The binder covers a patch of helices and adjoining loops on reactive intermediate/imine deaminase, a surface where lysines are interspersed with acidic, polar and aromatic side chains. Every structure and outcome described here comes from computation, not from experiment.

The target's sequence is: MKTKVTAKNAPAASGPFSHAVRANGLIFTSGQIGLTKEGKLLAGTLKDQIHQIMKNLQAVLKAADVTFADVVKTTIYVTDMSVYGDINEVYGSYFKDPFPAREVICVKALPLGATVEISLVAVDPSDTCCGGDCCDQCK

The starting binder, an 89-residue miniprotein, is: NSIEIEEVEFEYDEDEDEYLIYIKYDGEEYKGDYFYDILALFDKNGHWLGGANLDGDEELEELINANPDKFIEEIKKIVERLLLKVENQ

Predicted structure:
Amino acid sequence: MKTKVTAKNAPAASGPFSHAVRANGLIFTSGQIGLTKEGKLLAGTLKDQIHQIMKNLQAVLKAADVTFADVVKTTIYVTDMSVYGDINEVYGSYFKDPFPAREVICVKALPLGATVEISLVAVDPSDTCCGGDCCDQCK
Amino acid sequence: NSIEIEEVEFEYDEDEDEYLIYIKYDGEEYKGDYFYDILALFDKNGHWLGGANLDGDEELEELINANPDKFIEEIKKIVERLLLKVENQ
């Protein structure tokens, strides 16, 4: 069973996708590009755009009642690997050790001419069987 | 080795559900966004300078209403650390 997550403070999900879905104690986000709430790519430096991506993802995580500390996997798409250092600087400011598992993949193109896109997988600590009084069989 | 922030003010942005932080240091203006477990710092032109993960520090967020002066003191410490890092680049 999957449930939809909708974030009011993230750019609108204008298409056949959700901001995130929750299933089996996991939260899977759609990829985010550096859109403002008005649905336009943020003008600015590359670091500004990466920050906007992370802010959009944070809004989605908040709507799911989880934080960046609950993220276990990140997938980063770029159109040019030269941006790797800027990603590490901005992206890294959102996490502490232990860091999520991660991959960075260079692709031919991203939506709307974006240069970076990021998606996350998080665990939902409130949805664990062994984290509450759900059953003795978890032990 | 040390940076002393001249002023810090903050206000709630209902549209973004975050706190806007206004900072003056060495005659320059900086801006911060404080949203749940993140503080992000920007120059006067809105360009990202640095950020900090506060690890879900709910006590810091509670200070906003309970003891705003202490909240400002904690924000100053974080901003000083971020600005010192920028100066060393």
């Amino acid at each position: 069973m999957k449930t939809k997550v909708t974030a009011k403070n993230a750019p609108a999900a204008s298409g056949p996708f959700s901001h995130a879905v929750r299933a089996n104690g996991l939260i899977f986000t759609s990829g985010q590009i550096g859109l403002t709430k008005e649905g336009k790519l943020l003008a600015g430096t590359l670091k500004d755009q990466i920050h906007q991506i992370m802010k959009n993802l944070q809004a989605v995580l908040k709507a799911a009642d989880v934080t960046f500390a609950d993220v276990v996997k990140t997938t980063i798409y770029v159109t040019d690997m030269s941006v790797y250092g800027d990603i590490n600087e901005v992206y890294g400011s959102y996490f502490k050790d232990p860091f999520p598992a991660r991959e960075v993949i260079c692709v031919k193109a991203l939506p709307l001419g974006a240069t970076v896109e990021i998606s996350l997988v998080a665990v939902d600590p409130s949805d664990t069987c062994c984290g509450g009084d759900c059953c003795d069989q978890c032990k | 080795n040390s940076i002393e922030i001249e002023e810090v003010e903050f206000e709630y942005d209902e549209d973004e559900d975050e706190y806007l932080i206004y900072i003056k240091y060495d005659g320059e203006e900086y801006k911060g966004d404080y949203f749940y477990d993140i503080l992000a710092l920007f120059d006067k032109n809105g360009h990202w300078l640095g950020g900090a993960n506060l690890d879900g520090d709910e006590e810091l967020e509670e200070l906003i209403n309970a003891n705003p002066d202490k909240f400002i003191e904690e924000i100053k410490k974080i901003v000083e650390r971020l600005l010192l890092k920028v100066e060393n680049q």

Each variant mutates the binder and is compared with the best design so far, which at first is this starting sequence.

Does Glu18Asn + Trp48Tyr make the binder weaker? Yes, it is predicted to be weaker, and the starting design stays. On the binder's second strand, Glu18 forms a salt bridge with the target's Lys55, which neutral asparagine only grazes. In a binder loop, Trp48 lies against the target's Lys47, His51, Glu89 and Val90. Tyrosine keeps most of this packing and adds a hydrogen bond to the target's Ser93, but loses Glu89. Either the missing charge or the smaller ring could be responsible.

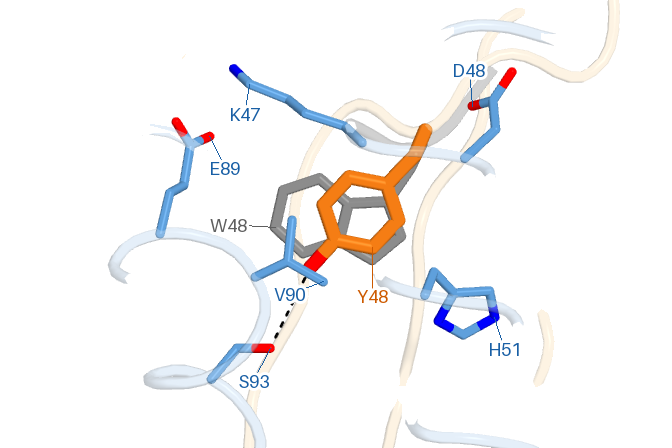
Trp48Tyr beside the target's Lys47, His51, Glu89, Val90 and Ser93, with the old side chain in gray, the new one in orange and target residues in blue. Only one of the repeated predictions is pictured each time, with dashes for its possible hydrogen bonds; a bond that most other predictions lack is treated as absent in the text.

Would Tyr36Phe + Ala40Lys strengthen the binder's grip? No, the modelled grip is far weaker. The binder's loop residue Tyr36 rests on the target's Gln58, Lys62 and Thr67 and hydrogen-bonds to the backbone of Val66. Phenylalanine stays nearby without that bond. On the fourth strand, Lys40 reaches the target's His51 and Gln58, while the binder's Glu18 and Asp33 lose their salt bridges to the target's Lys55. An added positive charge may disturb that pairing, though the two mutations cannot be separated.

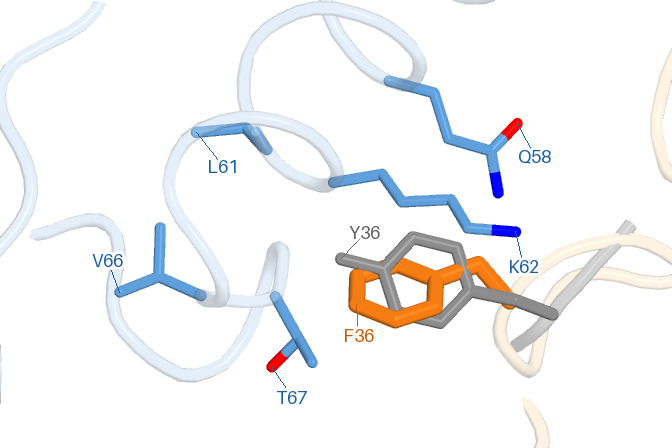
Tyr36Phe with the target's Gln58, Lys62, Val66 and Thr67.

After Asp17Phe + His47Ser, does the binder attach better? No, it is predicted to attach much less well, and it has no reliable placement on the target. Beforehand, the binder's Asp17, on the second strand, pairs with the target's Lys62, and its loop residue His47 touches the target's Thr45 and hydrogen-bonds to Asp48. Phenylalanine has no charge and serine has little reach, so either could contribute.

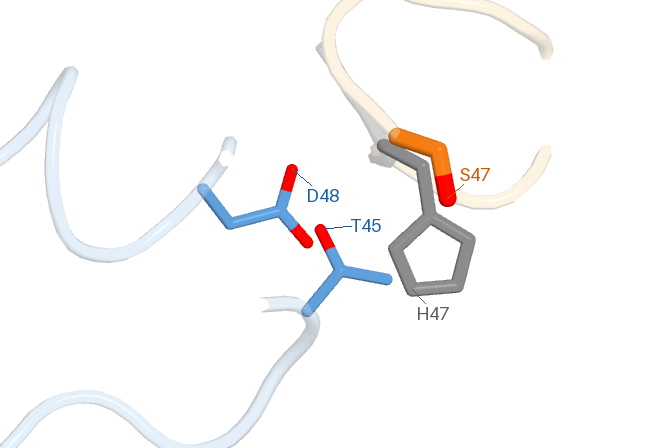
His47Ser with the target's Thr45 and Asp48.

How would Ala40Ile change the interaction? It is expected to weaken it greatly, leaving the binding geometry uncertain. The binder's Ala40 only brushes the target's His51, yet this mutation alone is enough. Taken with the earlier lysine variant, that suggests there is little room here for a larger side chain.

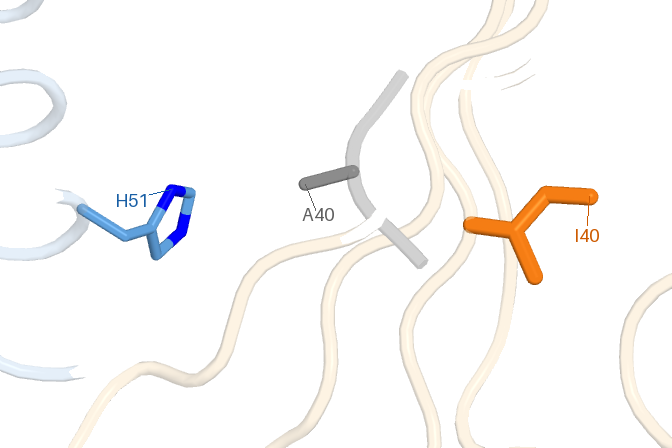
Ala40Ile near the target's His51, with the variant superimposed on the earlier design's pose.

Is Phe42Leu affinity-enhancing, affinity-reducing or affinity-neutral? It is about neutral in the prediction, and is not carried forward. Phe42, on the binder's fourth strand, sits against the target's His51, whereas leucine hardly reaches it. This ring contact appears to add little.

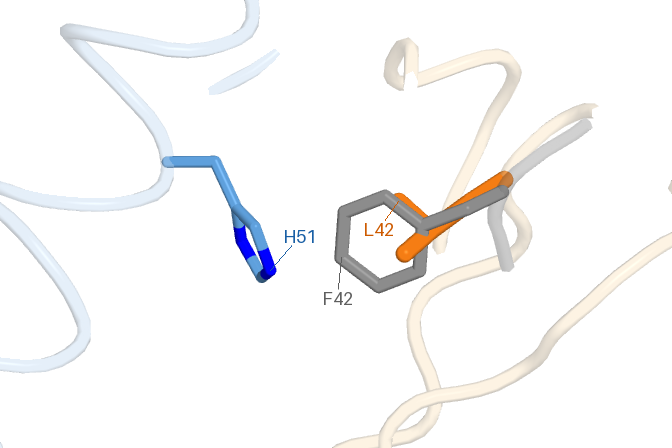
Phe42Leu with the target's His51.

Would Gly51Ala count as affinity maturation? No, computed affinity drops sharply, and no dependable pose emerges. Gly51 lies on the binder's fifth strand, in glancing contact with the target's Ser93. Just along that strand, the binder's Asn53 makes a backbone-to-backbone hydrogen bond with the same serine. Even a methyl group may prevent this close approach, or the strand may need glycine's flexibility.

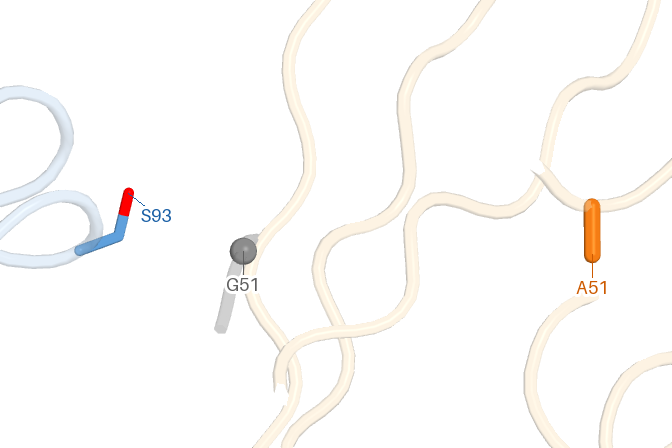
Gly51Ala near the target's Ser93, with the variant overlaid on the earlier design's pose.

Is the binder any weaker with Asp37Asn + Ile38Gln? No, it is predicted to be roughly equivalent, so the starting design remains. The binder's loop position 37 has no lasting contact with the target in either form. Ile38, opening the fourth strand, packs against the target's Phe68 and Tyr94, and polar glutamine keeps only Tyr94. The binder's Phe35 also trades the target's His51 and Tyr94 for Lys62, and its Asn53 loses a backbone hydrogen bond to the target's Lys96. The interface seems to absorb these changes.

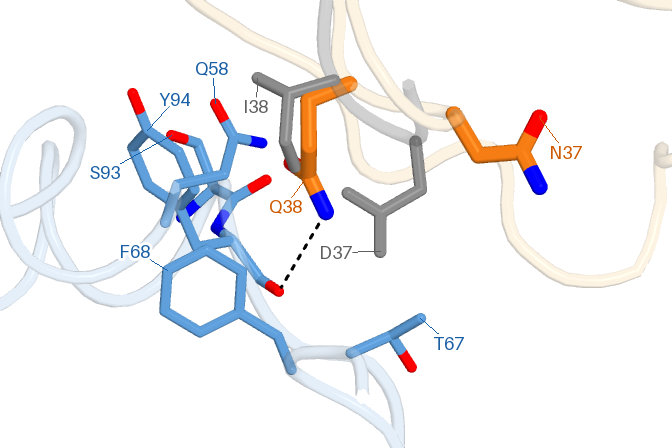
Asp37Asn + Ile38Gln with the target's Gln58, Thr67, Phe68 and Tyr94.

Does Tyr36Leu + His47Asn tighten the hold on the target? No, the predicted hold is much looser. The binder shifts, taking Leu36 to the target's Asn9 and Ala59, while Asn47 lacks the histidine's hydrogen bond to the target's Asp48. The salt bridge to the target's Lys62 passes from the binder's Asp17 to its Asp37, and the binder's Glu16 ends up near the target's like-charged Glu38. Either mutation might cause the shift.

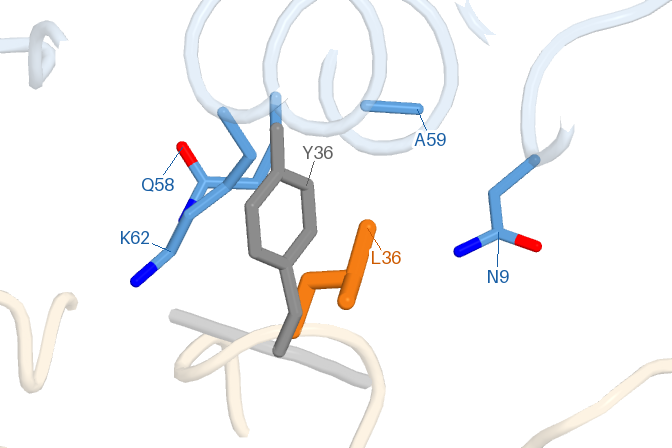
Tyr36Leu with the target's Asn9, Gln58, Ala59 and Lys62, the old binder superimposed on the new pose.

With Tyr36Gln, does the binder attach better than before? Yes, it is predicted to attach better, and this becomes the best design so far. Glutamine gives up the tyrosine's packing and hydrogen bond, only skimming the target's Val66 and Thr67. The binder's Phe35 and Asn53 change contacts just as they do in the neutral Asp37Asn + Ile38Gln variant, so the contacts do not explain the gain. Tyrosine is evidently dispensable, which casts suspicion on the partner mutations in the earlier phenylalanine and leucine variants.

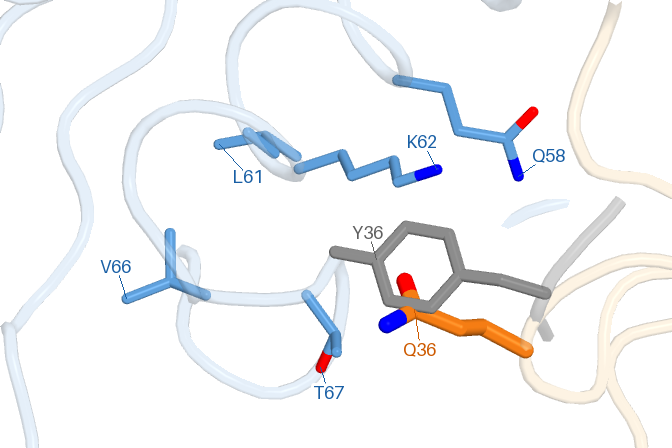
Tyr36Gln with the target's Gln58, Lys62, Val66 and Thr67.

What would Glu18Trp + His47Asn do to the interaction? It would weaken it severely, according to the prediction. The binder's Trp18 lies against the target's Lys55 but cannot pair with its charge, and Asn47 makes only faint contact with the target's Asp48. The binder's Asn53 recovers its backbone bond to the target's Lys96, apparently too little to compensate. Both positions have also featured in earlier losses, and either may matter here.

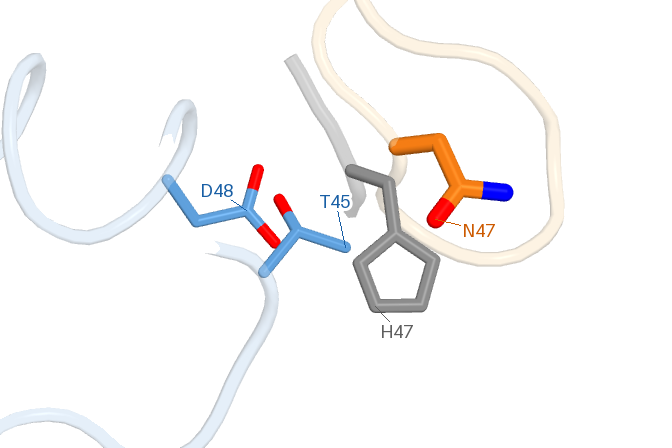
His47Asn with the target's Thr45 and Asp48.

Does Ala52Asp + Asp55Glu raise affinity, lower it or leave it alone? Modelled affinity is about the same, so the Tyr36Gln design stays. On the binder's fifth strand, position 52 just brushes the target's Ser93 as either residue. Loop position 55 hydrogen-bonds to the target's Lys96 through backbone, which plausibly makes side-chain length unimportant. A new backbone bond between the binder's Glu16 and the target's Lys62 brings no evident benefit.

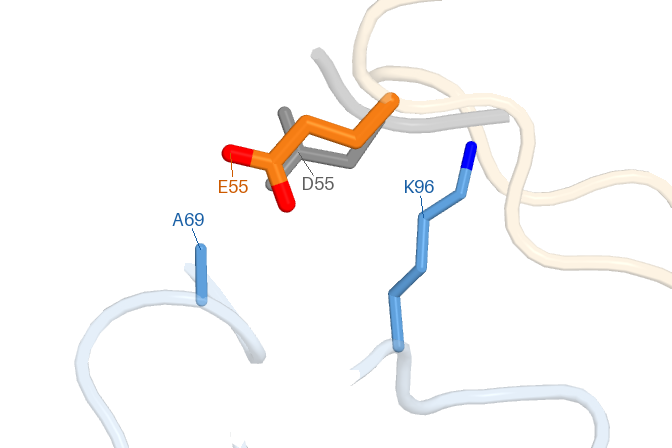
Asp55Glu with the target's Ala69 and Lys96.

Would Leu49Phe + Gly51Glu mature the binder's affinity? No, predicted affinity erodes badly, and the complex cannot be modelled with confidence. Both positions lie on the binder's fifth strand, lightly touching the target's Glu89 and Ser93 respectively. Since alanine alone is poorly tolerated at position 51, the larger, charged glutamate is the likelier cause, although Phe49 could contribute.

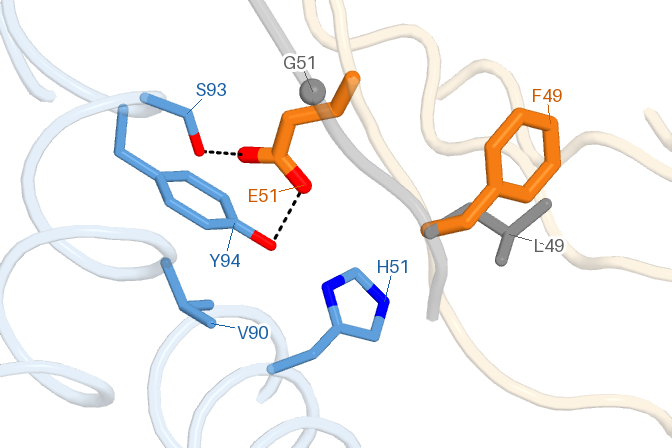
Leu49Phe + Gly51Glu with the target's His51, Val90, Ser93 and Tyr94.

Does Asp17Glu leave a weaker binder? No, just an equivalent one in the prediction, and it is not adopted. The binder's longer acid keeps the salt bridge to the target's Lys62 and adds one to Lys8, while the binder's Asp15 gains a backbone hydrogen bond to the target's Asn9. Salt bridges to flexible surface lysines compete with water, which may be why the extra pairing earns nothing.

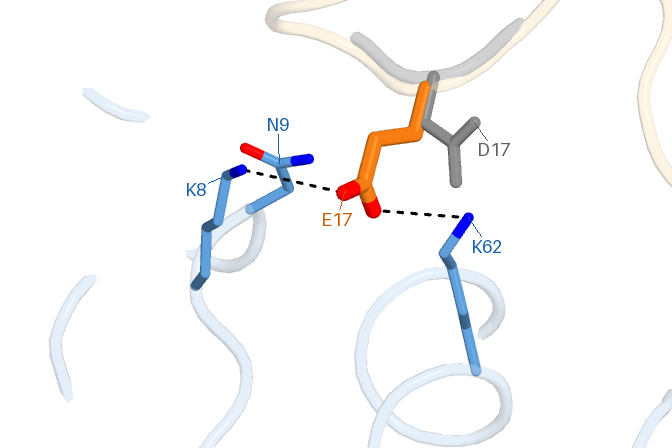
Asp17Glu with the target's Lys8, Asn9 and Lys62.

Would Glu16Asn + Asp55Phe firm up the grip? No, computed binding stays roughly where it was, and neither mutation is kept. The binder's loop residue 16 loses its salt bridge to the target's Lys37. Its Phe55 retains the backbone bond to the target's Lys96 and adds packing against Ala69. Elsewhere, the binder's Asp33 lets go of the target's Lys55, its Phe35 moves from the target's Lys62 to Lys55 and Tyr94, and its Gln36 hydrogen-bonds to the target's Gln58. Gains and losses may cancel.

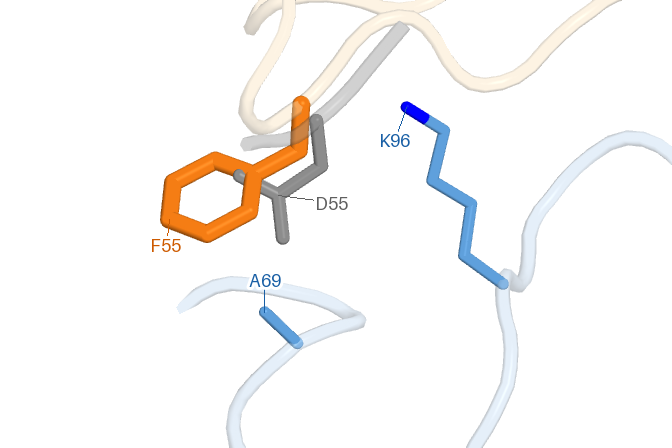
Asp55Phe with the target's Ala69 and Lys96.

Does the binder attach better after Trp48Leu? No, it is expected to attach far less well, with no trustworthy pose. The binder's tryptophan spans the target's Lys47, His51, Glu89 and Val90, and makes a backbone hydrogen bond with the target's Asp48. Leucine probably cannot cover so broad a patch. That fits the milder loss in the variant with tyrosine, which still offers a flat aromatic face.

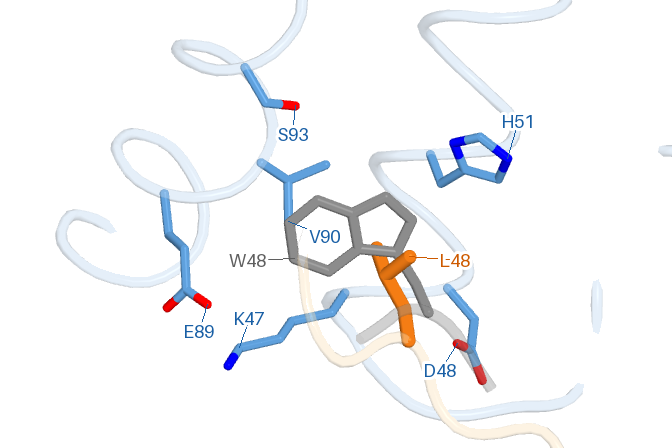
Trp48Leu with the target's Lys47, Asp48, His51, Glu89 and Val90.

How would His47Lys + Asn53Phe affect the interaction? The prediction is a large weakening. The binder's Lys47 scarcely meets the target's Asp48, despite their opposite charges. Its Phe53 keeps the backbone pairing with the target's Ser93 and the packing on Phe95 and Lys96, but loses asparagine's hydrogen bond to the backbone of Tyr94. The binder's Asp17 salt bridge and Asp55 backbone bond also go, while new backbone bonds form along its residues 15 to 17. Losing precisely placed polar groups may be the cost, though neither mutation is isolated.

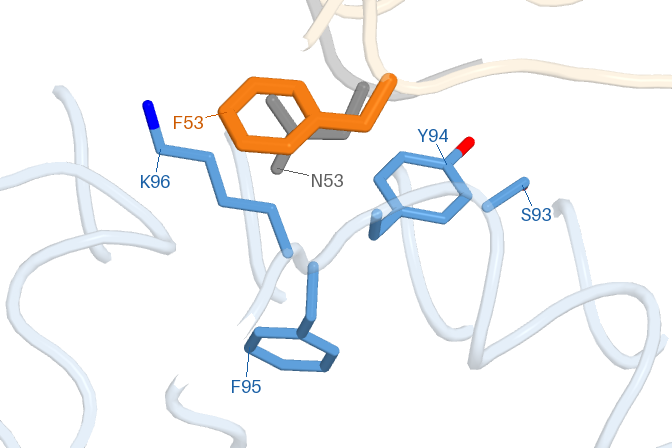
Asn53Phe with the target's Ser93, Tyr94, Phe95 and Lys96.

Is Gln89Arg enhancing, reducing or neutral for affinity? It is predicted to be about neutral, and is left out. At the binder's C-terminus, glutamine only grazes the target's Glu89. Arginine forms a salt bridge with it but also approaches the target's positive Lys47, so attraction and repulsion may offset each other.

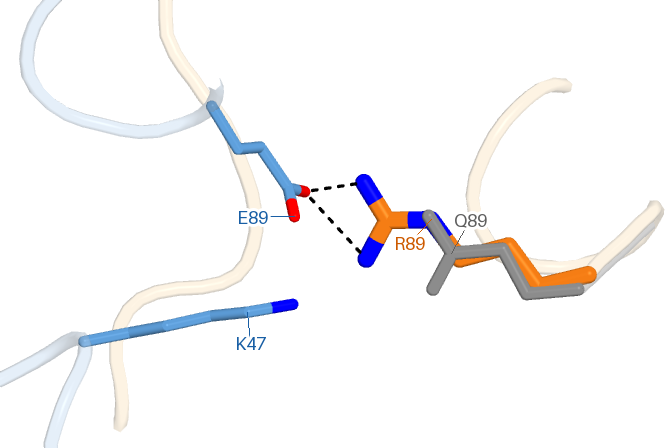
Gln89Arg with the target's Lys47 and Glu89.

Would Phe35Trp + Leu54Glu be an affinity-maturing change? Yes, predicted affinity improves, making this the best design so far. On the binder's third strand, Phe35 rests on the target's Gln58 and Lys62, and tryptophan extends that contact to Thr67 and Phe68. The binder's loop position 54 stays in only slight contact with the target's Lys96. The binder's Asp17 loses its salt bridge, while its residues 15 to 17 gain backbone bonds to the target's Asn9 and Lys62. The broader ring is a plausible source of the gain, but a contribution from Glu54 cannot be excluded.

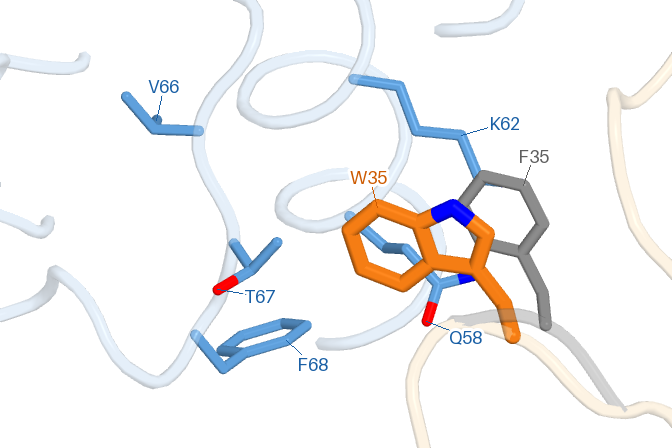
Phe35Trp with the target's Gln58, Lys62, Thr67 and Phe68.

The best design overall carries Phe35Trp + Tyr36Gln + Leu54Glu. It is predicted to bind better than the starting design, and its interface is modelled with confidence.

Its sequence is: NSIEIEEVEFEYDEDEDEYLIYIKYDGEEYKGDYWQDILALFDKNGHWLGGANEDGDEELEELINANPDKFIEEIKKIVERLLLKVENQ

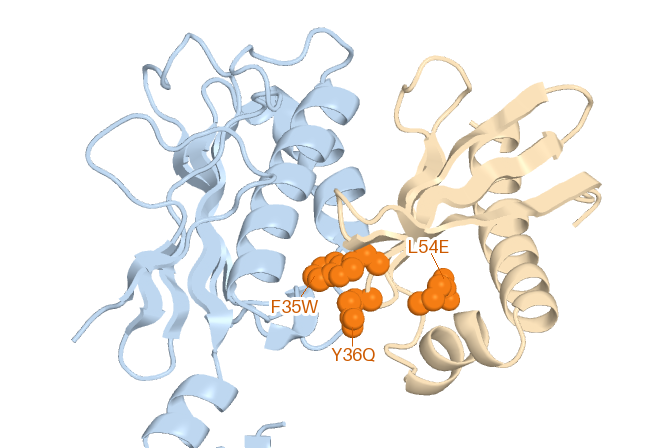
The whole final complex, with the target in pale blue, the binder in pale orange and the side chains that differ from the start as orange spheres.

What, then, does this target want from a binder? The predictions favor broad aromatic side chains at two places: the binder's Trp48 across the target's Lys47, His51, Glu89 and Val90, and, on the evidence of a double mutation, its Trp35 across the target's Gln58, Lys62, Thr67 and Phe68. Beside the latter, they prefer glutamine to tyrosine at binder position 36.

They also favor keeping the binder's His47 against the target's Asp48, its acidic Glu18 facing the target's Lys55 and Lys62, and its Asn53 along the target's Ser93 to Lys96. Every variant that replaces one of these fares worse, though always with a second mutation present. Binder positions 37, 38, 42, 52 and 55 look more forgiving, and extra salt bridges from positions 17 and 89 bring no predicted gain.

The changes to avoid are shrinking the binder's Trp48 and enlarging its Ala40 or Gly51. Those two small residues make almost no contact themselves, yet their size may be what lets the binder's strands lie close to the target's helices.